# Mutating a minibinder against a Saccharopolyspora ferredoxin subunit

The surface covered by the binder combines two exposed phenylalanines and a pair of glutamates on β-strands with neighboring loops rich in proline. It belongs to the ferredoxin subunit of 3-phenylpropionate/trans-cinnamate dioxygenase from Saccharopolyspora.

Target: MFAVCRADELAPGESTRFVADVPIAVFNADGVFYAVDDTCTHQDASLSAGFVEGCFVECPLHAAFFDLRDGKPTCPPAKRALRTHQVLVEGGTVYVQLTPREAAVPLETEGAA

Starting binder, 63 residues in three helices: SAEFRLFLRLPRMVRLRLEYLFRENGAEDADDDEEIYIRIMNQVRREYPEHFRLKEKFLRERQ

The two are predicted to dock like this:
């Protein structure tokens, strides 16, 4: 779990970015915080440099929009969804819990006898 | 700023217009998608010139 920023330092319509396994963007959309992978799936643009409207973010380079709730693009040319991450706000701090990139088939690492 | 507050609504209008126009043209194969994309983007740029102007302005301010 990553401590990202203070909740009151990220105003509605604003976003911020931190690096985990990949860059992660965190958005304040109308008082609700969302976290998605920062790299647009159509181009390599940074979505944290884009613009939030409602629960959507517009890519800075093209008019490509993603739904922050599930990461899905709303129209072409973007076709692949962004990975989304859980957000917790505790003690005035925004935390992000990363979603594993893969739904790993459980390896027998811990259950092997 | 006052301009940024005006800008807050423009992305929604552009998004809804794009969704409508792409839905009307169908989600086809990749070759058709590129031609349809260019046509639709040019149309939306003509309908919403302020969105693209303000978007560019605010992107420069972030640099």
């Amino acid at each position: 779990m990553f401590a990202v920023c203070r909740a009151d330092e990220l105003a509605p319509g604003e976003s911020t970015r931190f690096v985990a396994d990949v860059p992660i963007a965190v958005f304040n959309a109308d008082g609700v915080f969302y976290a998605v992978d920062d790299t647009c799936t159509h181009q390599d643009a940074s979505l944290s440099a884009g613009f939030v409207e409602g629960c959507f973010v517009e890519c800075p380079l093209h008019a490509a929009f993603f739904d922050l709730r599930d990461g899905k693009p709303t129209c072409p040319p973007a076709k692949r969804a962004l990975r989304t991450h859980q957000v917790l706000v505790e003690g005035g701090t925004v935390y992000v819990q990363l979603t594993p990139r893969e739904a790993a088939v459980p390896l027998e690492t811990e259950g092997a006898a | 700023s006052a301009e940024f507050r005006l800008f807050l609504r423009l992305p929604r209008m552009v998004r809804l217009r794009l969704e409508y126009l792409f839905r009307e043209n169908g989600a086809e194969d990749a070759d058709d998608d590129e031609e349809i994309y260019i046509r639709i983007m040019n149309q939306v740029r003509r309908e919403y010139p302020e969105h693209f102007r303000l978007k560019e302005k605010f992107l420069r301010e972030r640099q």

Nothing was measured at the bench: all structures were predicted, and each effect was judged by how the model scored the interface. Every mutant was built on and compared with the template, meaning the best design up to that point. All mutations were in the binder.

## D33R and R62S

Loop residue D33 had no lasting target contact, while R62 in helix 3 lay against target F51 and hydrogen-bonded to the backbone of A49 and G50. The pair was predicted to be severely damaging, and no reliable pose emerged. Serine is probably too short to replace arginine's bonds, although D33R may have contributed.

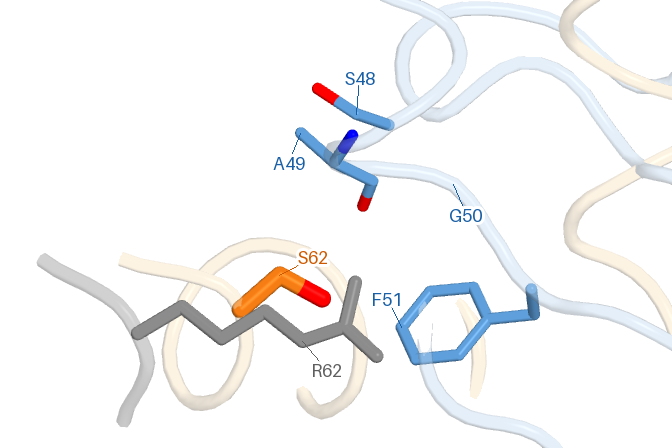
R62S on the template's pose near target A49, G50 and F51, with the old side chain gray, the new one orange and target residues blue. In every panel, a dashed line is a polar contact in that particular model; the text counts only contacts that most of the models share.

## F22Y

F22 in helix 1 rested on target C75 and P76. With tyrosine there, computed binding went down. The ring kept P76 but lost C75, suggesting that the added hydroxyl shifted it on this nonpolar patch.

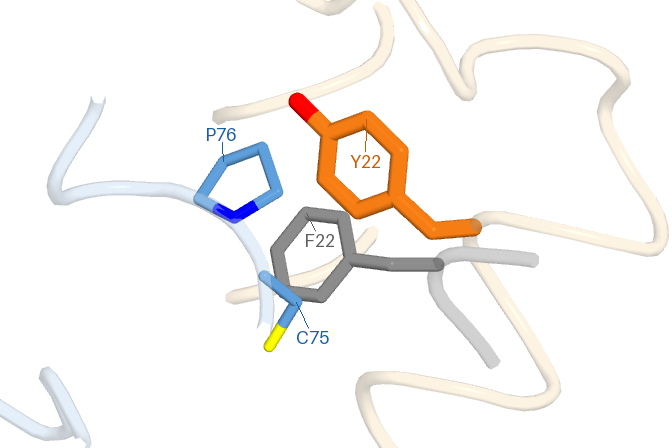
F22Y beside target C75 and P76.

## A30Y

A30 sat in a loop without persistent target contact. The mutant was far inferior by the score and could not be placed with confidence. The contacts do not explain this, though a bulky ring might disturb the loop.

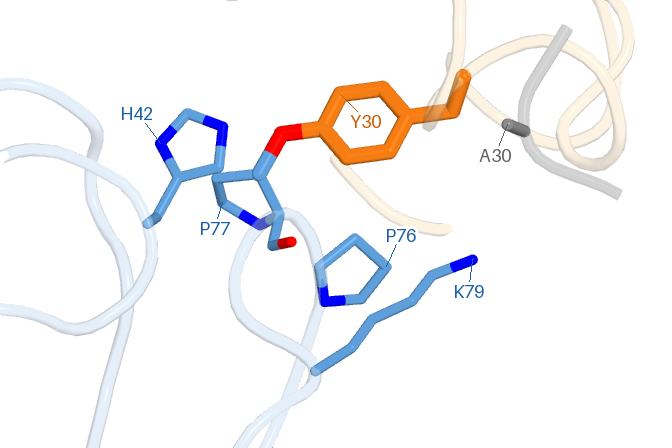
A30Y near target H42, P76, P77 and K79.

## K55M and F58Q

In helix 3, K55 formed a salt bridge with target E58, hydrogen-bonded to the backbone of C59 and H62, and lay against F51 and P60. Binder F58 also touched target F51. Together the mutations were predicted to destabilize the complex greatly, leaving no dependable pose. Methionine lacks lysine's charged tip and glutamine lacks an aromatic ring, so either loss could be responsible.

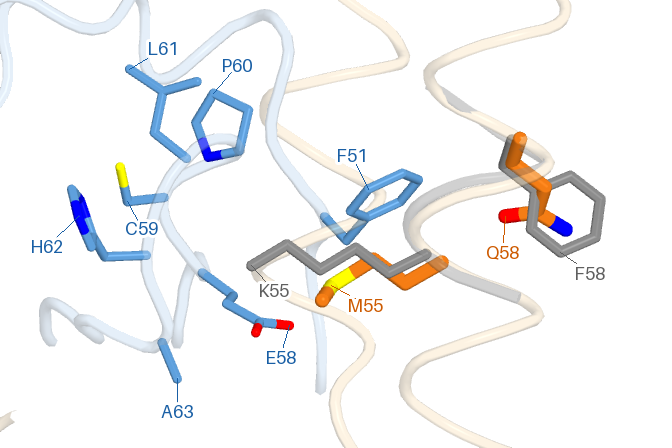
K55M and F58Q on the template's pose, with target F51, E58, C59, P60 and H62.

## E28M

Loop residue E28 did not consistently reach the target. Computed binding went down sharply, and the binder's placement became uncertain. No lost contact accounts for the result.

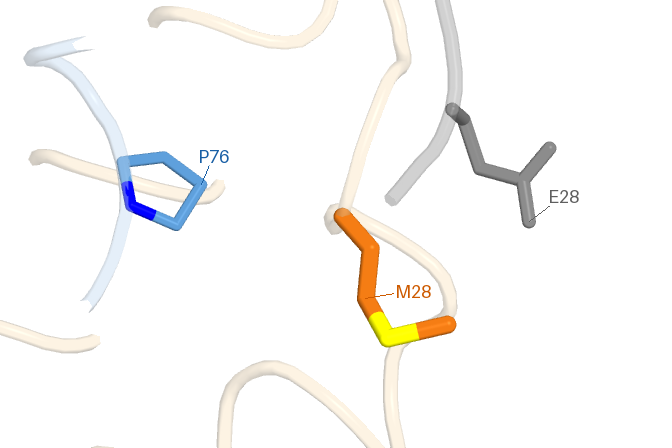
E28M on the template's pose near target P76.

## P11A

P11 lay within helix 1, against target E53. Alanine was predicted to be advantageous, and this mutant became the template. A11 only grazed target E58 and F65, and binder E19 lost its hydrogen bond to target T74, but binder R15 now formed a salt bridge with target E53. Proline interrupts helical hydrogen bonding, so removing it may have let the helix settle better.

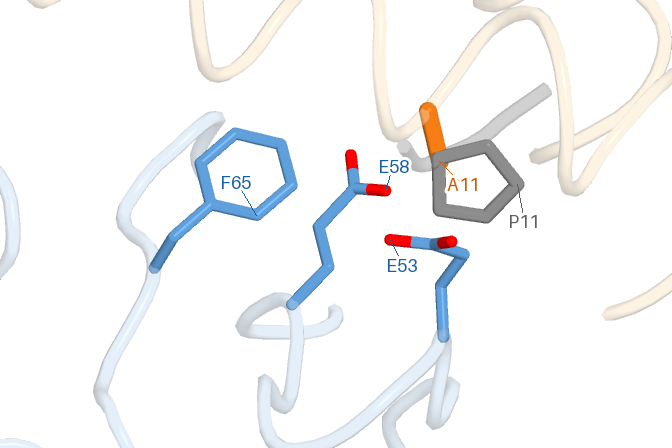
P11A among target E53, E58 and F65.

## R15L and L59I

Besides pairing with target E53, R15 in helix 1 lay along F56, F65 and T74. L59 in helix 3 touched target F51 and P60. The double mutant was inferior by the score. Both replacements kept the packing partners, which makes the missing salt bridge a likely cause, although isoleucine's branching may also suit the helix less well.

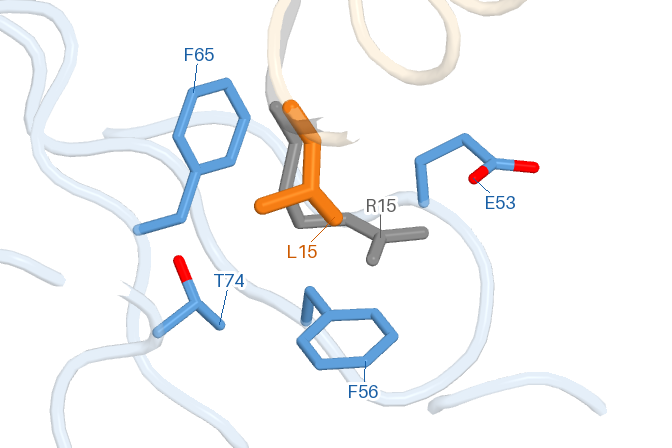
R15L with target E53, F56, F65 and T74.

## R15V and F58Q

R15 supplied the salt bridge to target E53 and packing around F65, while binder F58 leaned on target F51. This combination was predicted to be highly damaging and gave no trustworthy pose. Valine has neither arginine's reach nor its charge, but its effect cannot be separated from the loss of the ring at position 58.

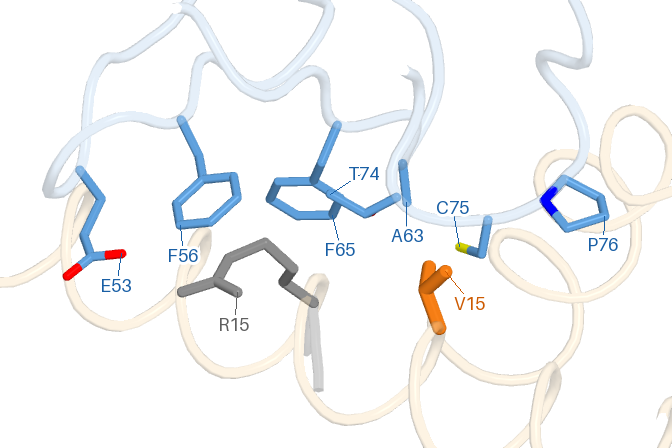
R15V on the template's pose, facing target E53, F56, F65 and T74.

## E19T

E19 in helix 1 rested against target T74. Threonine was predicted to be tolerated, with no clear gain, so the template stayed. T19 merely brushed target T74 and C75, implying that the glutamate's contact had contributed little.

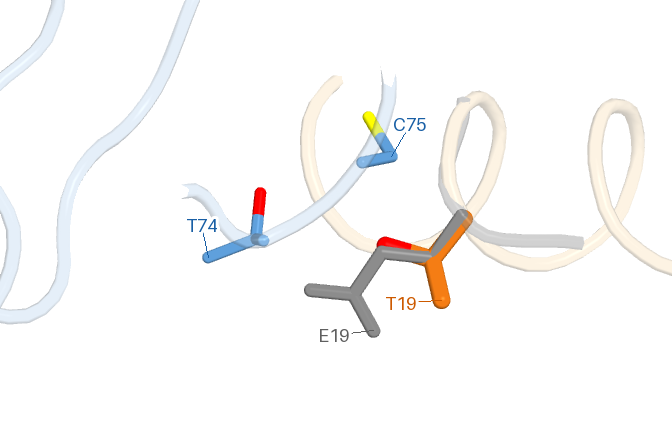
E19T next to target T74 and C75.

## F22L

The ring of F22 spanned target C75 and P76. Leucine was predicted to destabilize the complex. It held C75 but lost P76, the reverse of tyrosine. Phenylalanine seems to have the shape to cover both, and aromatic rings often stack well on proline.

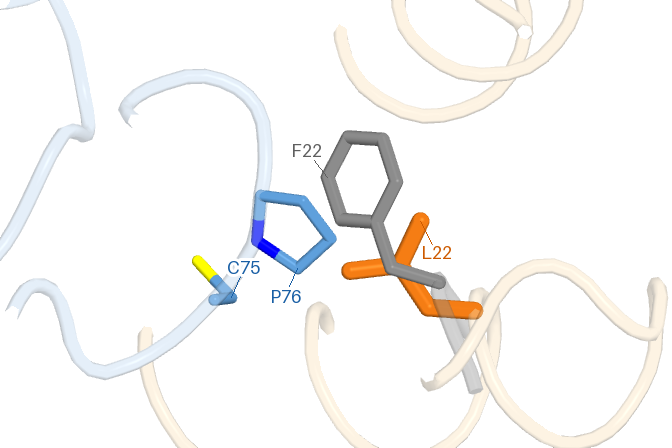
F22L beside target C75 and P76.

## K55Y

This mutation replaced only the lysine that bonded to target E58 and the C59 and H62 backbone. Computed binding went down steeply, and the model found no convincing pose. A rigid, neutral ring presumably cannot stand in for a flexible chain whose positive tip serves several oxygen atoms.

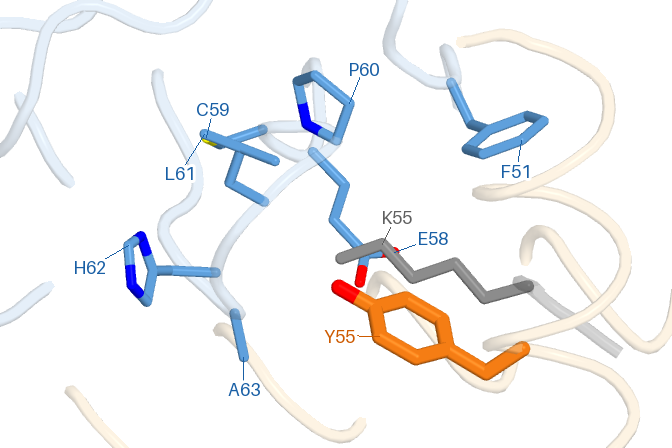
K55Y on the template's pose, among target F51, E58, C59, P60 and H62.

## E19K

Here the glutamate lying on target T74 was given the opposite charge. The mutant was about level with the template by the score and was not kept. Like threonine, lysine only skimmed target T74 and C75, so charge appears to matter little at this position.

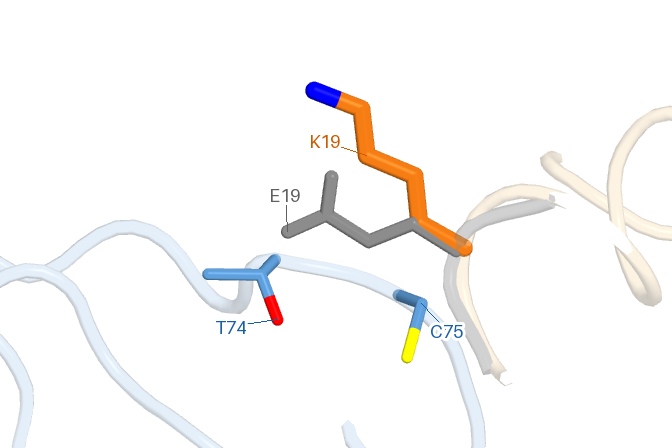
E19K next to target T74 and C75.

## A27L

Loop residue A27 made only glancing contact with target P76. Leucine left computed binding essentially unchanged and was not adopted. Its contact with P76 was just as faint, so the extra carbons apparently found little surface to cover.

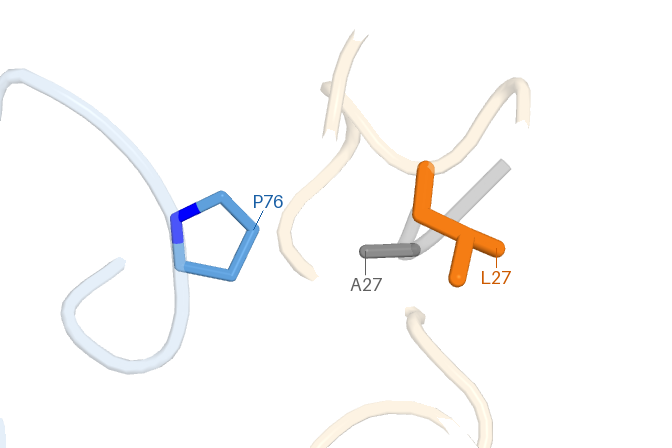
A27L near target P76.

## F7W and F58Q

F7 in helix 1 and F58 in helix 3 both pressed on target F51. Changing them together proved far inferior by the score, with no well-defined pose. Tryptophan may have crowded this aromatic cluster, or glutamine may have left it incomplete.

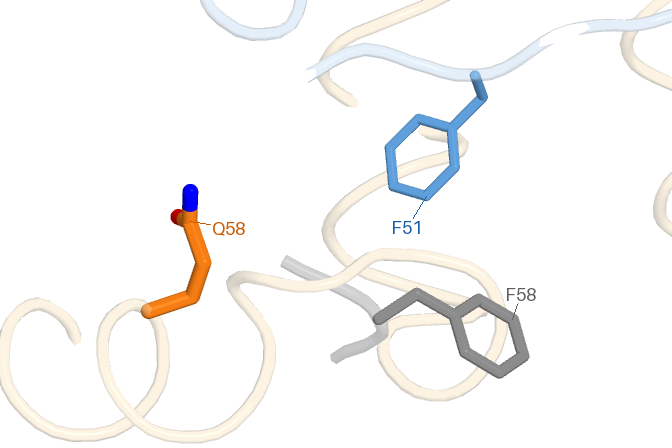
F58Q on the template's pose beside target F51.

## E19D and F58H

E19 touched target T74, and binder F58 touched target F51. The pair was predicted to destabilize the complex severely, and the pose was unresolved. Since position 19 had accepted other residues, suspicion falls on the smaller, more polar ring of histidine, though neither mutation was tested alone.

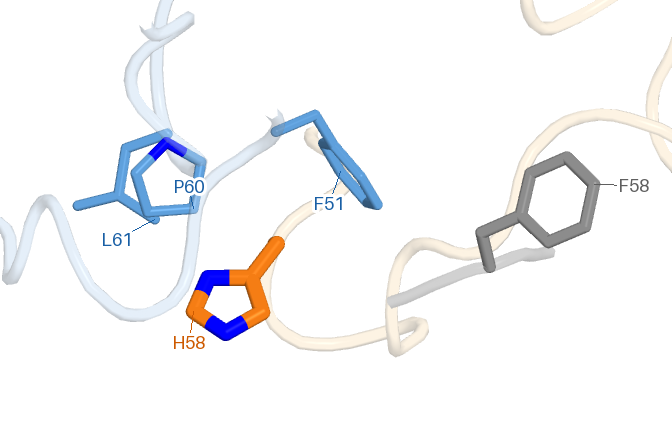
F58H on the template's pose near target F51, P60 and L61.

## R15F and F22R

R15 paired with target E53 and lay over F56, F65 and T74, while F22 covered target C75 and P76. Swapping the two residue types made computed binding go down a long way. F15 kept the packing but not the salt bridge, and binder R12 also lost touch with target E53. R22 retained target P76 and hydrogen-bonded to the T74 backbone, but gave up C75. The new bond seemingly could not offset these losses.

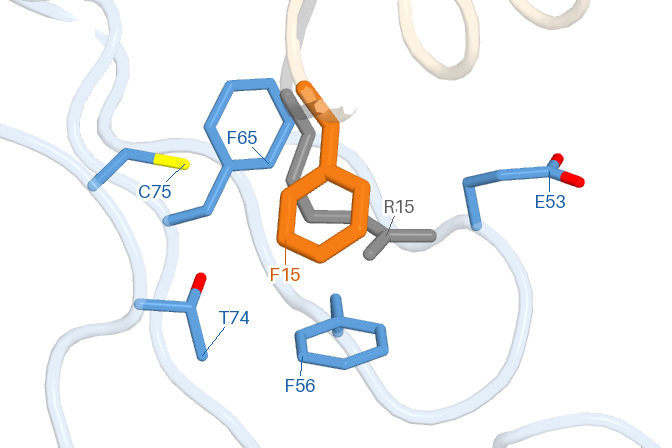
R15F with target E53, F56, F65 and T74.

## A11M and I36E

A11 lightly touched target E58 and F65, and I36 in helix 2 had no regular target contact. The mutations were predicted to be tolerated, without enough change to replace the template. M11 reached target F51, V52 and E53, while E36 stayed out of the interface. Either the added packing was worth little or I36E cancelled its benefit.

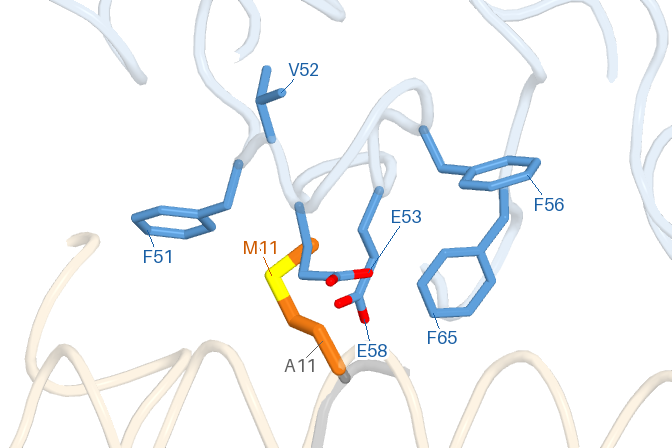
A11M among target F51, V52, E53 and F65.

## E28M and Y37Q

Loop residue E28 lacked a stable target contact, and Y37 in helix 2 lay on target P77. This mutant was superior by the score and became the template. M28 settled against target C75, and Q37 touched P76 rather than P77. E28M alone had been very damaging in the prediction for the starting design, so its effect may depend on context. Perhaps Y37Q or the earlier P11A let the loop approach the target, but no mutant isolated the cause.

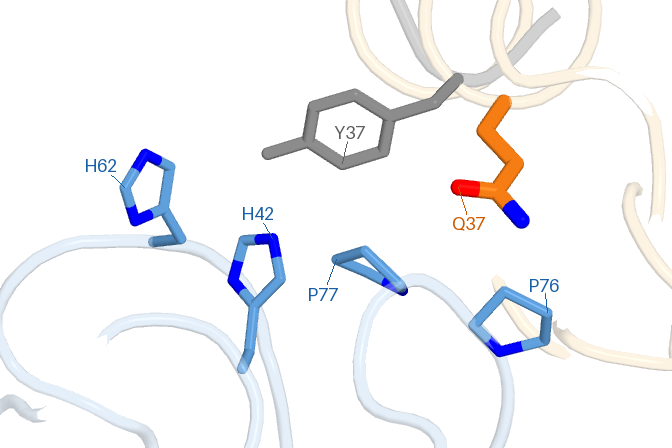
Y37Q near target H62, P76 and P77.

## L18S and K55Q

L18 in helix 1 sat on target A63 and F65, and K55 still bonded to target E58 and the C59 and H62 backbone. The pair was predicted to be strongly damaging. S18 only grazed target A63 and C75. Q55 kept target F51 and a hydrogen bond to E58, but lost the salt bridge, the backbone bonds and P60.

Elsewhere, binder R15 left target T74, binder E19 hydrogen-bonded to T74 and touched C75, and binder M41 met target H62. These gains probably could not compensate for weakening a hydrophobic contact and a charged anchor together.

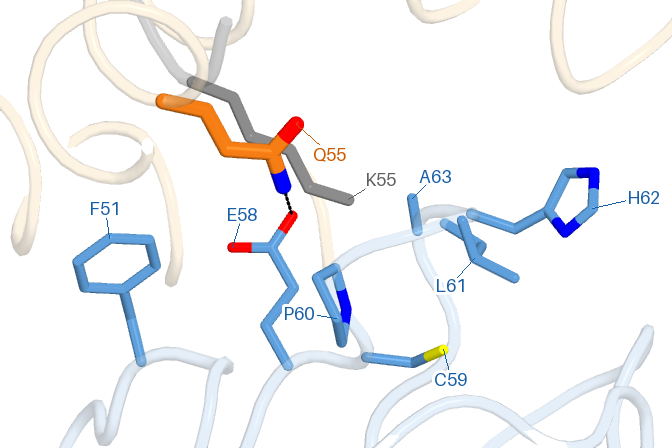
K55Q among target F51, E58, C59, P60 and H62.

## The resulting design

The best design carried P11A, E28M and Y37Q. It was far superior to the start by the score, and its interface was predicted with confidence.

Final sequence: SAEFRLFLRLARMVRLRLEYLFRENGAMDADDDEEIQIRIMNQVRREYPEHFRLKEKFLRERQ

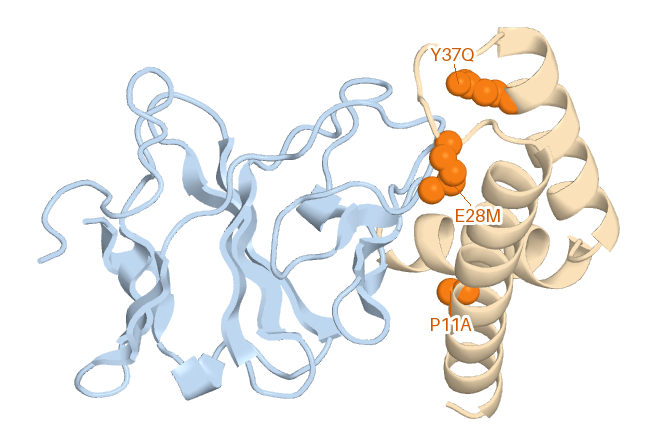
The final complex, with the target pale blue, the binder pale orange and the side chains that differ from the start as orange spheres.

## What this target wants from a binder

The predictions favored lysine at binder position 55, where it could pair with target E58 and bond to the adjacent backbone. Around target F51, they favored keeping binder F4, F7, F58, L59 and R62, with the arginine also reaching the target's A49 and G50 backbone. Every mutant that replaced binder F58 fared very poorly, though each carried a second mutation.

Along helix 1, the preferred residues were phenylalanine at 22 to cover target C75 and P76 and, on evidence from double mutants, arginine at 15 for target E53 and leucine at 18 for A63 and F65. Alanine outperformed proline at 11. Methionine at 28 with glutamine at 37 was favored as a pair beside target C75 and P76, whereas positions 19 and 27 accepted substitutions without benefit.

The predictions argued against neutralizing binder K55 or R15, making the cluster around target F51 more polar, and reshaping binder F22. They also warned against assuming that a loop position is free to change because it lacks contacts, as A30Y and the lone E28M showed.